Side-chain swaps in an antibody Fv against a SUI1 domain-containing protein

The surface this antibody Fv covers on its target, a SUI1 domain-containing protein, is made of a helix, a short stretch of strand and neighbouring loops. It is rich in both acidic and basic side chains. Every structure here, and every gain, loss or tie, is computed rather than measured.

Target sequence: MKSLEDQLKNLFPDHEPKEVPETEEESTIWMQDDPLICKYEKRKGKPITIIEGYTGADSDFKILAKEIKQLLSVGGSFKNEQIIIQGDYRDKIMQFLKDKGFKVKRVGG

Starting Fv: VH: QVQLVQSGAEVKKPGASVKVSCKAFGYTFTSYRIHWVRQAPGQGLEWVGWIIPKTGRTKYAQKFQGRVTMTRDTSISTAYMELSRLRSDDTAVYYCARLVRTVIDERLDVWGQGTMVTVSS VL: DIQMTQSPSSVSASVGDRVTIACRASQDIDNAVNWYQQRPGKAPQLLIYAASKLQSGVPSRFSGSGSGTDFTLTINSLQPEDFATYYCQQTYTISYTFGGGTKLEIK

Predicted complex (target, then binder):
Amino acid sequence: MKSLEDQLKNLFPDHEPKEVPETEEESTIWMQDDPLICKYEKRKGKPITIIEGYTGADSDFKILAKEIKQLLSVGGSFKNEQIIIQGDYRDKIMQFLKDKGFKVKRVGG
Amino acid sequence: QVQLVQSGAEVKKPGASVKVSCKAFGYTFTSYRIHWVRQAPGQGLEWVGWIIPKTGRTKYAQKFQGRVTMTRDTSISTAYMELSRLRSDDTAVYYCARLVRTVIDERLDVWGQGTMVTVSS
Amino acid sequence: DIQMTQSPSSVSASVGDRVTIACRASQDIDNAVNWYQQRPGKAPQLLIYAASKLQSGVPSRFSGSGSGTDFTLTINSLQPEDFATYYCQQTYTISYTFGGGTKLEIK
């Protein structure tokens, strides 16, 4: 497994092809009917929040990852169809996703 | 007190469109999602869709996709549902309802009084 | 879509009776079920949410239970004003689904 530092360096390259980012009001992120899964793990004693279960395009889910990172001003990565966020941010992330219209199921303790 | 007040009854011919309004009172309109639910005479409740007033994001039931448009005007705290290419089986009372949620639950806690839409030749 | 099947479709009961209404989901939906009462000519009113939580202002004779696929609404000591149609509703998916309704007739 790559370190969190390596994962962060690879998640969002410094250069994007788009000149103007989309706003939330113009978002085209596909809204699946079934809940996203928000779960908690400890890795090497450190809390990690994981979001998974998206059935739309990976490009849409990566947009969600970017928005979550901006919301929380924290490190994170996208790997194996999962958004991985440093820290225990389950409540904030779930609230954010629900505010966008998703259903979200909490898994684990 | 929280209240949703809908526009009056409509009579339409097949093929026409109808636009129903739902004005919110007593709460911050942009903080709560609005759902639309219809009920044909003598029948049960049927979910039509929802709108997030803050962003305008919508979700429609599959059977209405392509015929329904939900909008809002946040300056007057009003949600709208427009149904096009009306047919006789669209005759129903159309309700708006407010979604209240917590982290773990959600419910439609306040309903408008309903708007009867009659589609007849 | 998740189908919500209510039974019975109608029931006749006397004031003071205990009435139980069932709702079955076509898949496991945890506790994501709400119950509504609709009196004739009126908009629906919320009774129960999250399978068992009583909405503010709803009499304690109403209760809900269940999880997974099987849910019940119970009315203890039926009152004349409880003559209405009752709907369950799933909130597990973004696209909501209502049950077909149970009409409660008081004799």

Binder residues are marked HC (heavy chain) or LC (light chain) and numbered sequentially along each chain, not by an antibody scheme. Each round alters the parent, meaning the best design so far.

Q: LC Tyr92, in CDR-L3, rests against target Pro35. Would the LC Y92R variant outcompete the parent for the target?

A: No, it is predicted to lose. Its bound position is uncertain, but an aromatic ring plausibly suits the nonpolar face of proline better than a flexible, charged chain does.

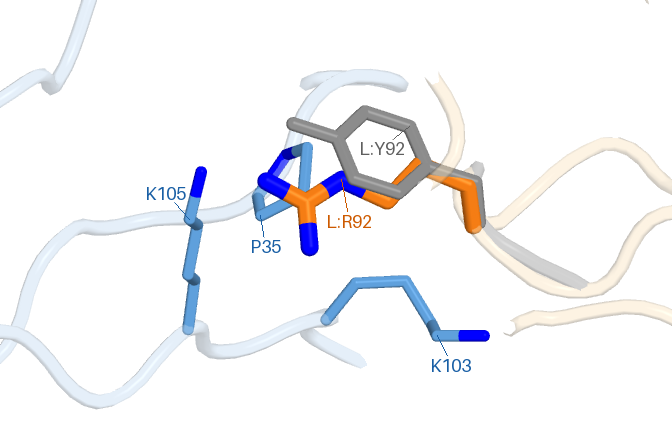
LC Y92R is overlaid on the parent's pose near target Pro35, Lys103 and Lys105, with the old side chain gray, the new one orange and target residues blue. These views use one predicted model apiece and draw its polar contacts as dashes; the description keeps to bonds found in a majority of the models.

Q: HC Arg101, in CDR-H3, lies against Lys98 of the target helix and forms a salt bridge with the adjacent Asp99. Does HC R101K bring about stronger binding?

A: No, predicted binding weakens sharply, and no reliable pose emerges. Positive charge alone is apparently not enough; lysine may lack the broad, flat surface that arginine offers the helix.

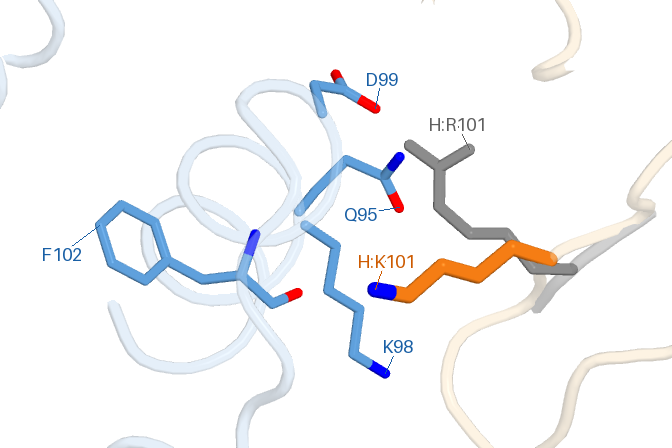
HC R101K is overlaid on the parent's pose near target Gln95, Lys98, Asp99 and Phe102.

Q: HC Ile104, in CDR-H3, only grazes target Lys98. Does HC I104D weaken or strengthen binding?

A: It strengthens predicted binding, and this variant becomes the parent. The aspartate forms a salt bridge with Arg106 on the target strand. The gain likely comes from turning an underused hydrophobic side chain into a charge partner.

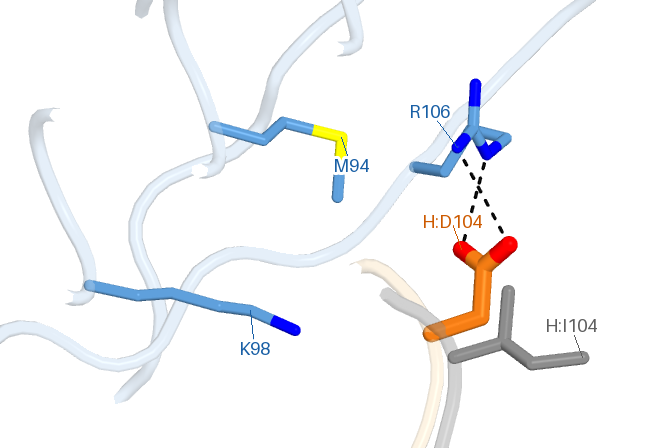
HC I104D is shown with target Met94, Lys98 and Arg106.

Q: HC Lys54, in CDR-H2, has no lasting contact with the target. How does HC K54E change affinity?

A: Computed affinity is about the same, so the parent stays. Glutamate finds no steady partner either, which probably explains why even a charge reversal matters so little.

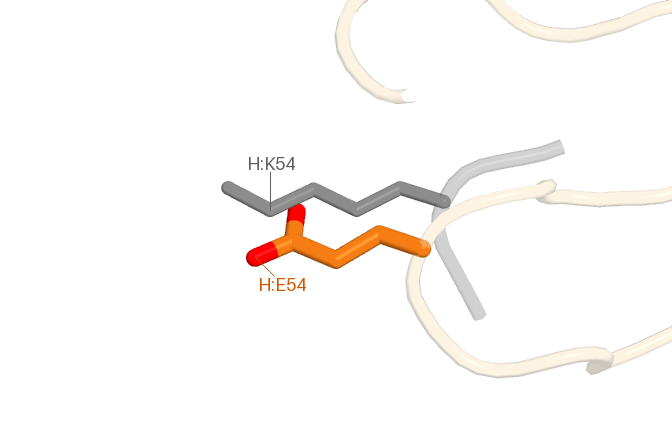
HC K54E is shown with no target residue close enough to draw.

Q: HC Ile52, in CDR-H2, brushes target Asp99, Lys100 and Gly101, while LC Ser95, in CDR-L3, hydrogen-bonds to target Asp33. How would you characterise the impact of HC I52L/LC S95F on the bound state?

A: The modelled bound state is greatly destabilised. The leucine makes no steady contact, and the phenylalanine leans on target Asp33 without hydrogen bonds. The binder shifts, with LC Ile94 leaving target Met31 and LC Thr93 gaining a backbone hydrogen bond to target Lys103. Altered shape at either site could be responsible.

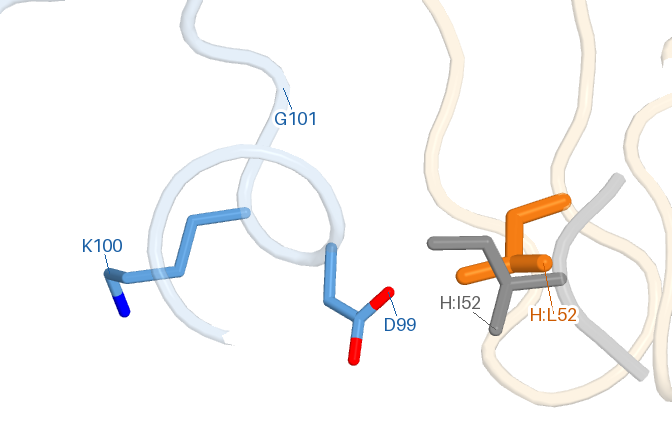
HC I52L is shown with target Asp99, Lys100 and Gly101.

Q: HC Glu106, in CDR-H3, forms a salt bridge with target Lys103. Would the HC E106Y variant outcompete the parent?

A: No, it is expected to lose by a wide margin. It cannot be placed with confidence, but a bulky, neutral ring is presumably a poor substitute for a carboxylate facing lysine.

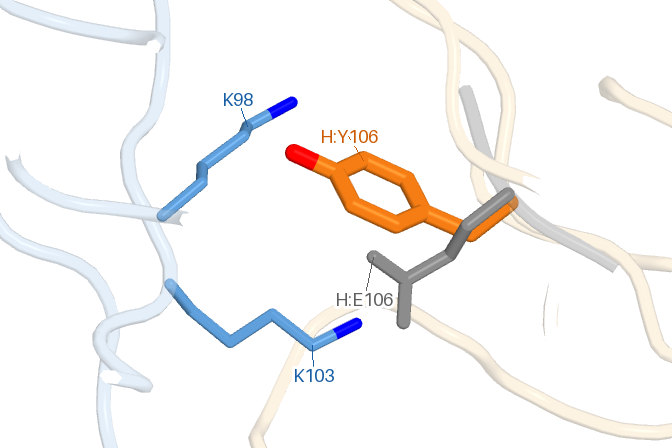
HC E106Y is overlaid on the parent's pose near target Lys98 and Lys103.

Q: HC Arg57, in CDR-H2, hydrogen-bonds to the target backbone at Ile29 and Lys100 and lies against target Met31. HC Glu106 pairs with target Lys103. Does HC R57F/E106L bring about stronger binding?

A: No, computed binding is far weaker, with no dependable pose. Neither hydrophobic replacement can supply the old polar bonds, a likely cause, although the cost cannot be divided between the swaps.

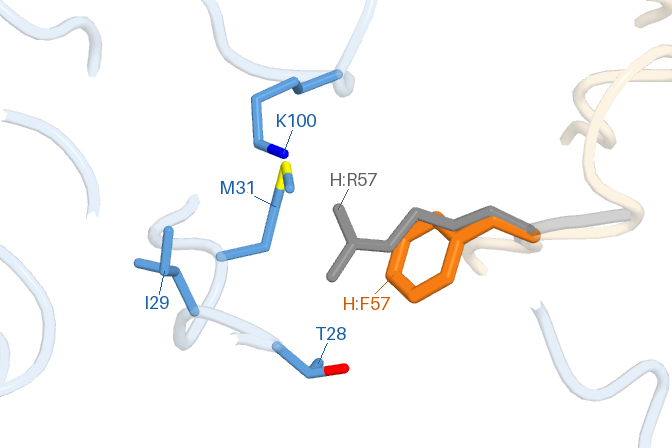
HC R57F is overlaid on the parent's pose near target Thr28, Ile29, Met31 and Lys100.

Q: LC Tyr96, in CDR-L3, just reaches target Lys103. Does LC Y96W weaken or strengthen binding?

A: Neither; predicted binding is steady, and the swap is not kept. Tryptophan makes the same glancing contact, while HC Val103 picks up packing against target Gln95. A larger ring seems to offer the lysine nothing extra.

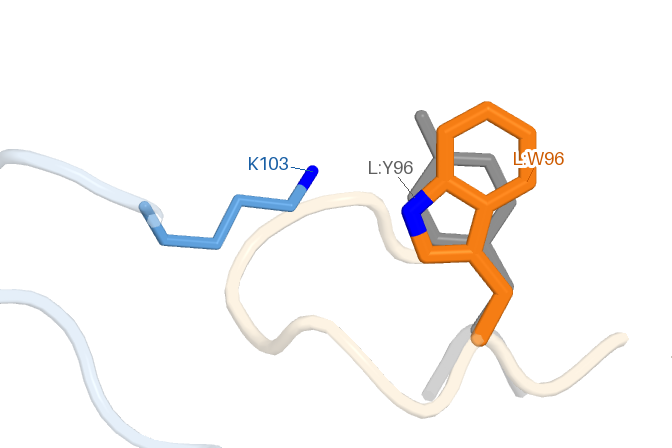
LC Y96W is shown with target Lys103.

Q: In CDR-H3, HC Val103 nestles against target Asp91 and Met94, and its backbone hydrogen-bonds to target Lys98. HC Asp104 pairs with target Arg106. How does HC V103A/D104Y change affinity?

A: It greatly lowers predicted affinity. Alanine keeps the backbone bond but loses the packing. Tyrosine lies against target Arg106 and hydrogen-bonds to it, but the salt bridge is gone. Either loss, or both, may account for the drop.

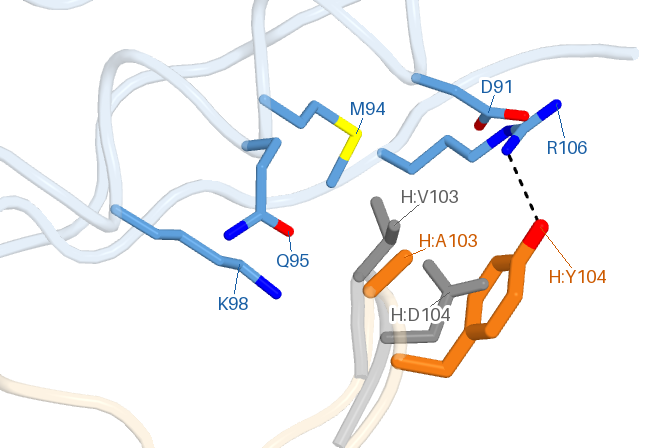
HC V103A/D104Y is shown with target Asp91, Met94, Gln95, Lys98 and Arg106.

Q: HC Thr55, in CDR-H2, has no stable target contact, and LC Thr93, in CDR-L3, sits against target Asp33. What is the impact of HC T55M/LC T93Q on the bound state?

A: Its computed stability is essentially unaltered, so the parent stays. Methionine skims target Asp99 and Lys100, and glutamine keeps the old contact while adding a hydrogen bond to target Asp34. LC Ile94 also meets target Phe102. These added contacts bring no clear benefit, for reasons the structure leaves open.

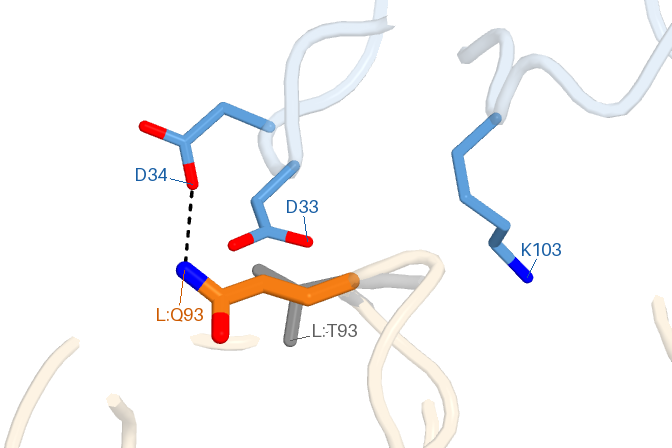
LC T93Q is shown with target Asp33, Asp34 and Lys103.

Q: HC Arg57 touches target Met31 and bonds to the backbone of target Ile29 and Lys100. Would the HC R57D variant outcompete the parent?

A: No, it is predicted to lose heavily, and its placement is unresolved. Aspartate is short and cannot donate hydrogen bonds to backbone carbonyls, which suggests that arginine's reach and donor groups matter here.

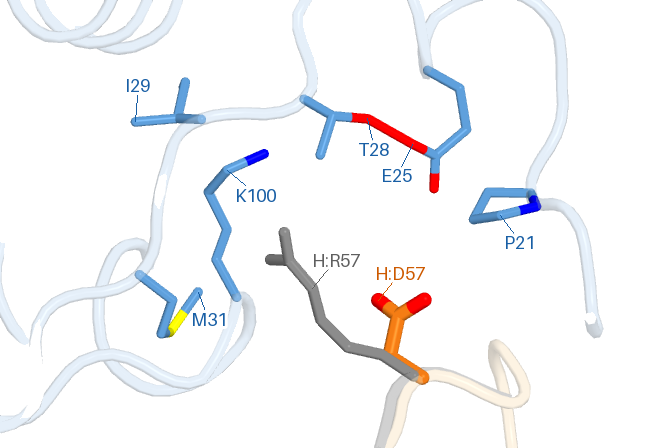
HC R57D is overlaid on the parent's pose near target residues including Ile29, Met31 and Lys100.

Q: LC Asp30, in CDR-L1, forms a salt bridge with Lys105 on the target strand. Does LC D30W bring about stronger binding?

A: No, modelled binding weakens. Tryptophan lies along the same lysine, but that packing apparently does not repay the lost charge pair.

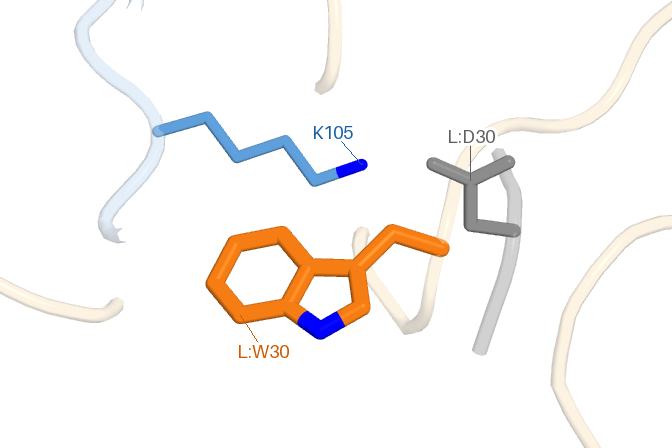
LC D30W is shown with target Lys105.

Q: HC Trp50, in CDR-H2, lightly touches target Gly101, and LC Thr93 rests on target Asp33. Does HC W50Y/LC T93K weaken or strengthen binding?

A: It weakens predicted binding severely. With no trustworthy pose, the cause is unclear. The smaller ring may support the interface less well, or the lysine may fit poorly despite the target's acidic loop.

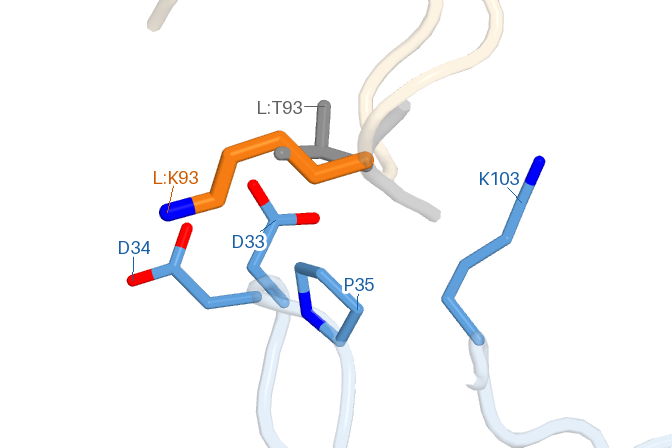
LC T93K is overlaid on the parent's pose near target Asp33, Asp34, Pro35 and Lys103.

Q: LC Ser95 hydrogen-bonds to target Asp33 through both backbone and side chain. How does LC S95K change affinity?

A: It leaves expected affinity about unchanged and is not carried forward. Lysine rests against target Asp33 without those bonds, while HC Lys59 gains a hydrogen bond to the backbone of target Met31. The serine's bonds therefore seem dispensable, or at least replaceable.

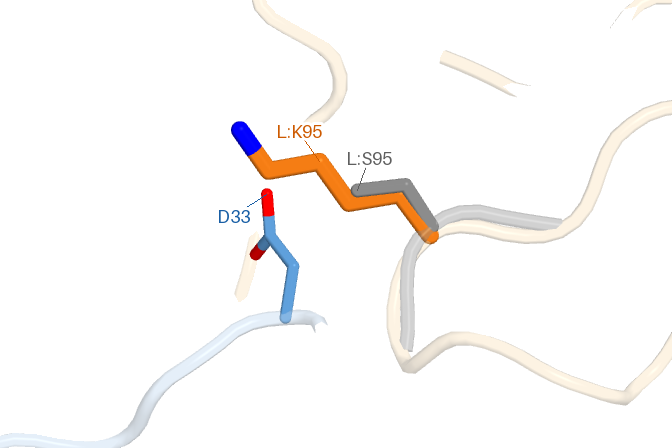
LC S95K is shown with target Asp33, with the parent overlaid on the variant's pose.

Q: HC Arg33, in CDR-H1, hydrogen-bonds to the backbone of target Lys98. HC Arg101 lies against that lysine and pairs with target Asp99. How would you characterise the impact of HC R33Q/R101F on the bound state?

A: The modelled bound state is stabilised, and both swaps enter the parent. Glutamine only brushes target Lys98 and Gly101, while phenylalanine covers target Lys98 and Asp99. That lysine trades a backbone hydrogen bond with HC Val103 for one with HC Asp105 and gains a salt bridge with HC Glu106. HC Val103 adds packing against target Gln95. Shedding positive charge near the lysine while keeping a flat packing surface may help, but neither swap can be credited alone.

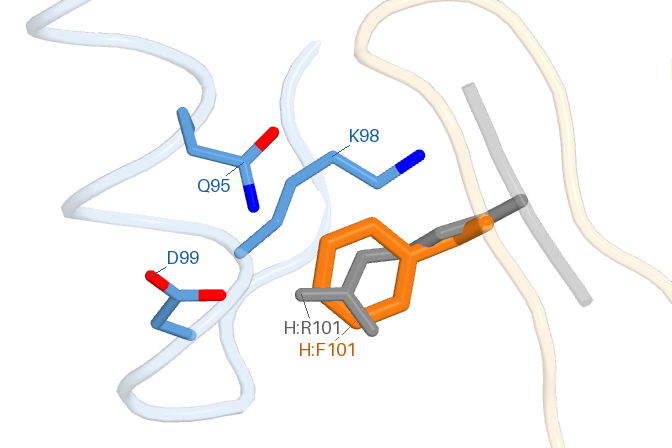
HC R101F is shown with target Gln95, Lys98 and Asp99.

Q: HC Val103 now fits against Asp91, Met94 and Gln95 of the target helix. Would the HC V103H variant outcompete the parent?

A: No, it is predicted to fall far behind. Histidine touches target Asp91 and Met94 and makes backbone-mediated hydrogen bonds with target Asp91 and Lys98, but the binder moves. HC Phe101 slides from target Asp99 to Gln95, and HC Asp105 and LC Ile94 each lose a backbone hydrogen bond, to target Lys98 and Asp33 respectively. The larger, polar ring probably fits only at the expense of other contacts.

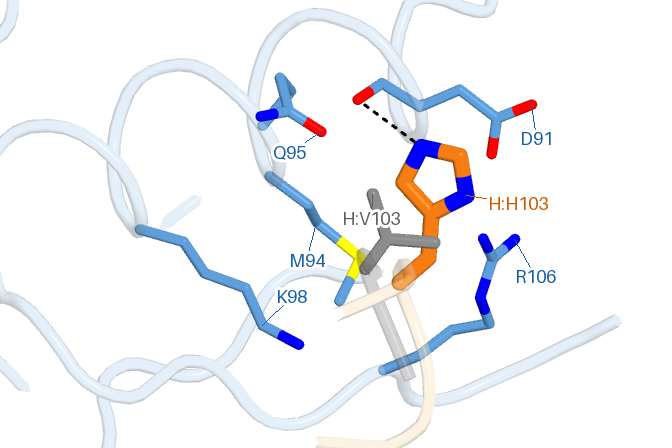
HC V103H is shown with target Asp91, Met94, Gln95, Lys98 and Arg106.

Q: In the current parent, LC Tyr96 hydrogen-bonds to target Lys103. Does LC Y96E bring about stronger binding?

A: Yes, stronger binding is predicted, and this variant becomes the parent. Glutamate hardly contacts the lysine, so direct bonds do not explain the gain. Longer-range attraction is a possibility, since neither tyrosine nor tryptophan supplies a negative charge.

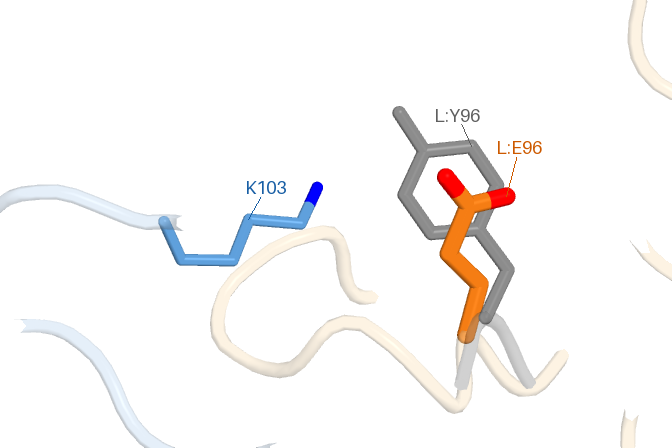
LC Y96E is shown with target Lys103.

Q: HC Ile52 now presses against target Lys100. Does HC I52P weaken or strengthen binding?

A: It weakens computed binding. Proline has no steady target contact, and HC Arg57 loses its hydrogen bond to the backbone of target Lys100. Isoleucine may both supply packing and help hold CDR-H2 in position.

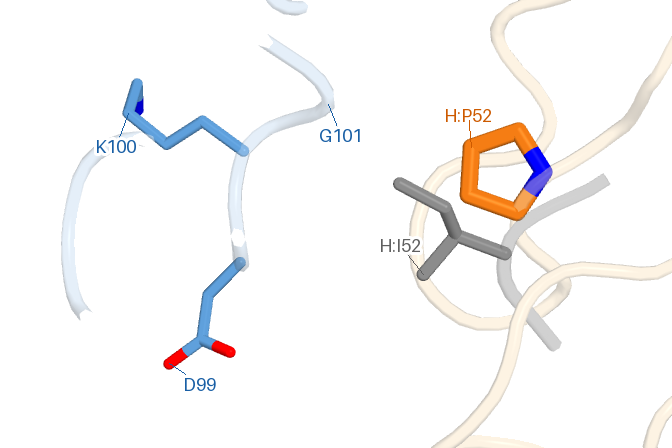
HC I52P is shown with target Asp99, Lys100 and Gly101.

The best design overall carries HC R33Q/R101F/I104D and LC Y96E, and it is predicted to bind far better than the starting Fv.

Its sequence: VH: QVQLVQSGAEVKKPGASVKVSCKAFGYTFTSYQIHWVRQAPGQGLEWVGWIIPKTGRTKYAQKFQGRVTMTRDTSISTAYMELSRLRSDDTAVYYCARLVFTVDDERLDVWGQGTMVTVSS VL: DIQMTQSPSSVSASVGDRVTIACRASQDIDNAVNWYQQRPGKAPQLLIYAASKLQSGVPSRFSGSGSGTDFTLTINSLQPEDFATYYCQQTYTISETFGGGTKLEIK

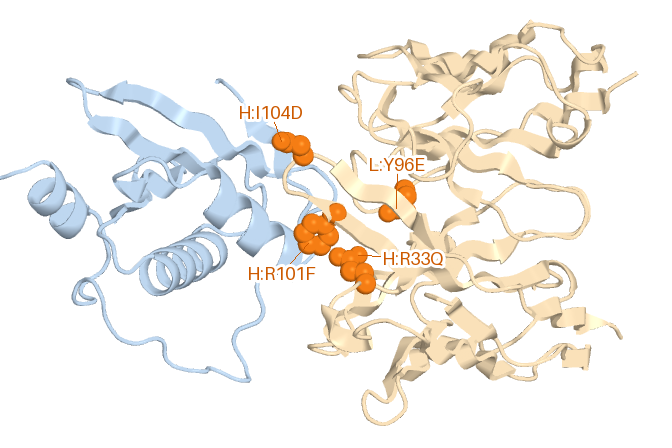
The whole final complex is shown with the target pale blue, the binder pale orange and the side chains that differ from the start as orange spheres.

Against this target, the predictions favour acidic side chains facing the basic patch: HC Asp104 at target Arg106, HC Glu106 at target Lys98 and Lys103, LC Asp30 at target Lys105, and LC Glu96 near target Lys103. Along the helix they favour compact, branched HC Val103, and flat HC Phe101 together with neutral HC Gln33. At the target's loops they favour a long hydrogen-bond donor at HC Arg57, branched packing from HC Ile52, and the ring of LC Tyr92 on target Pro35, while LC Ile94 holds target Asp33 through its backbone.

The predictions disfavour trading the acidic salt bridges for aromatic or hydrophobic bulk, as well as lysine at HC 101, histidine at HC 103, aspartate at HC 57 and proline at HC 52. HC 54 and HC 55 tolerate the swaps tried but offer no clear gain. Overall, matched charge and an undisturbed fit along the helix appear to count for more than extra contacts.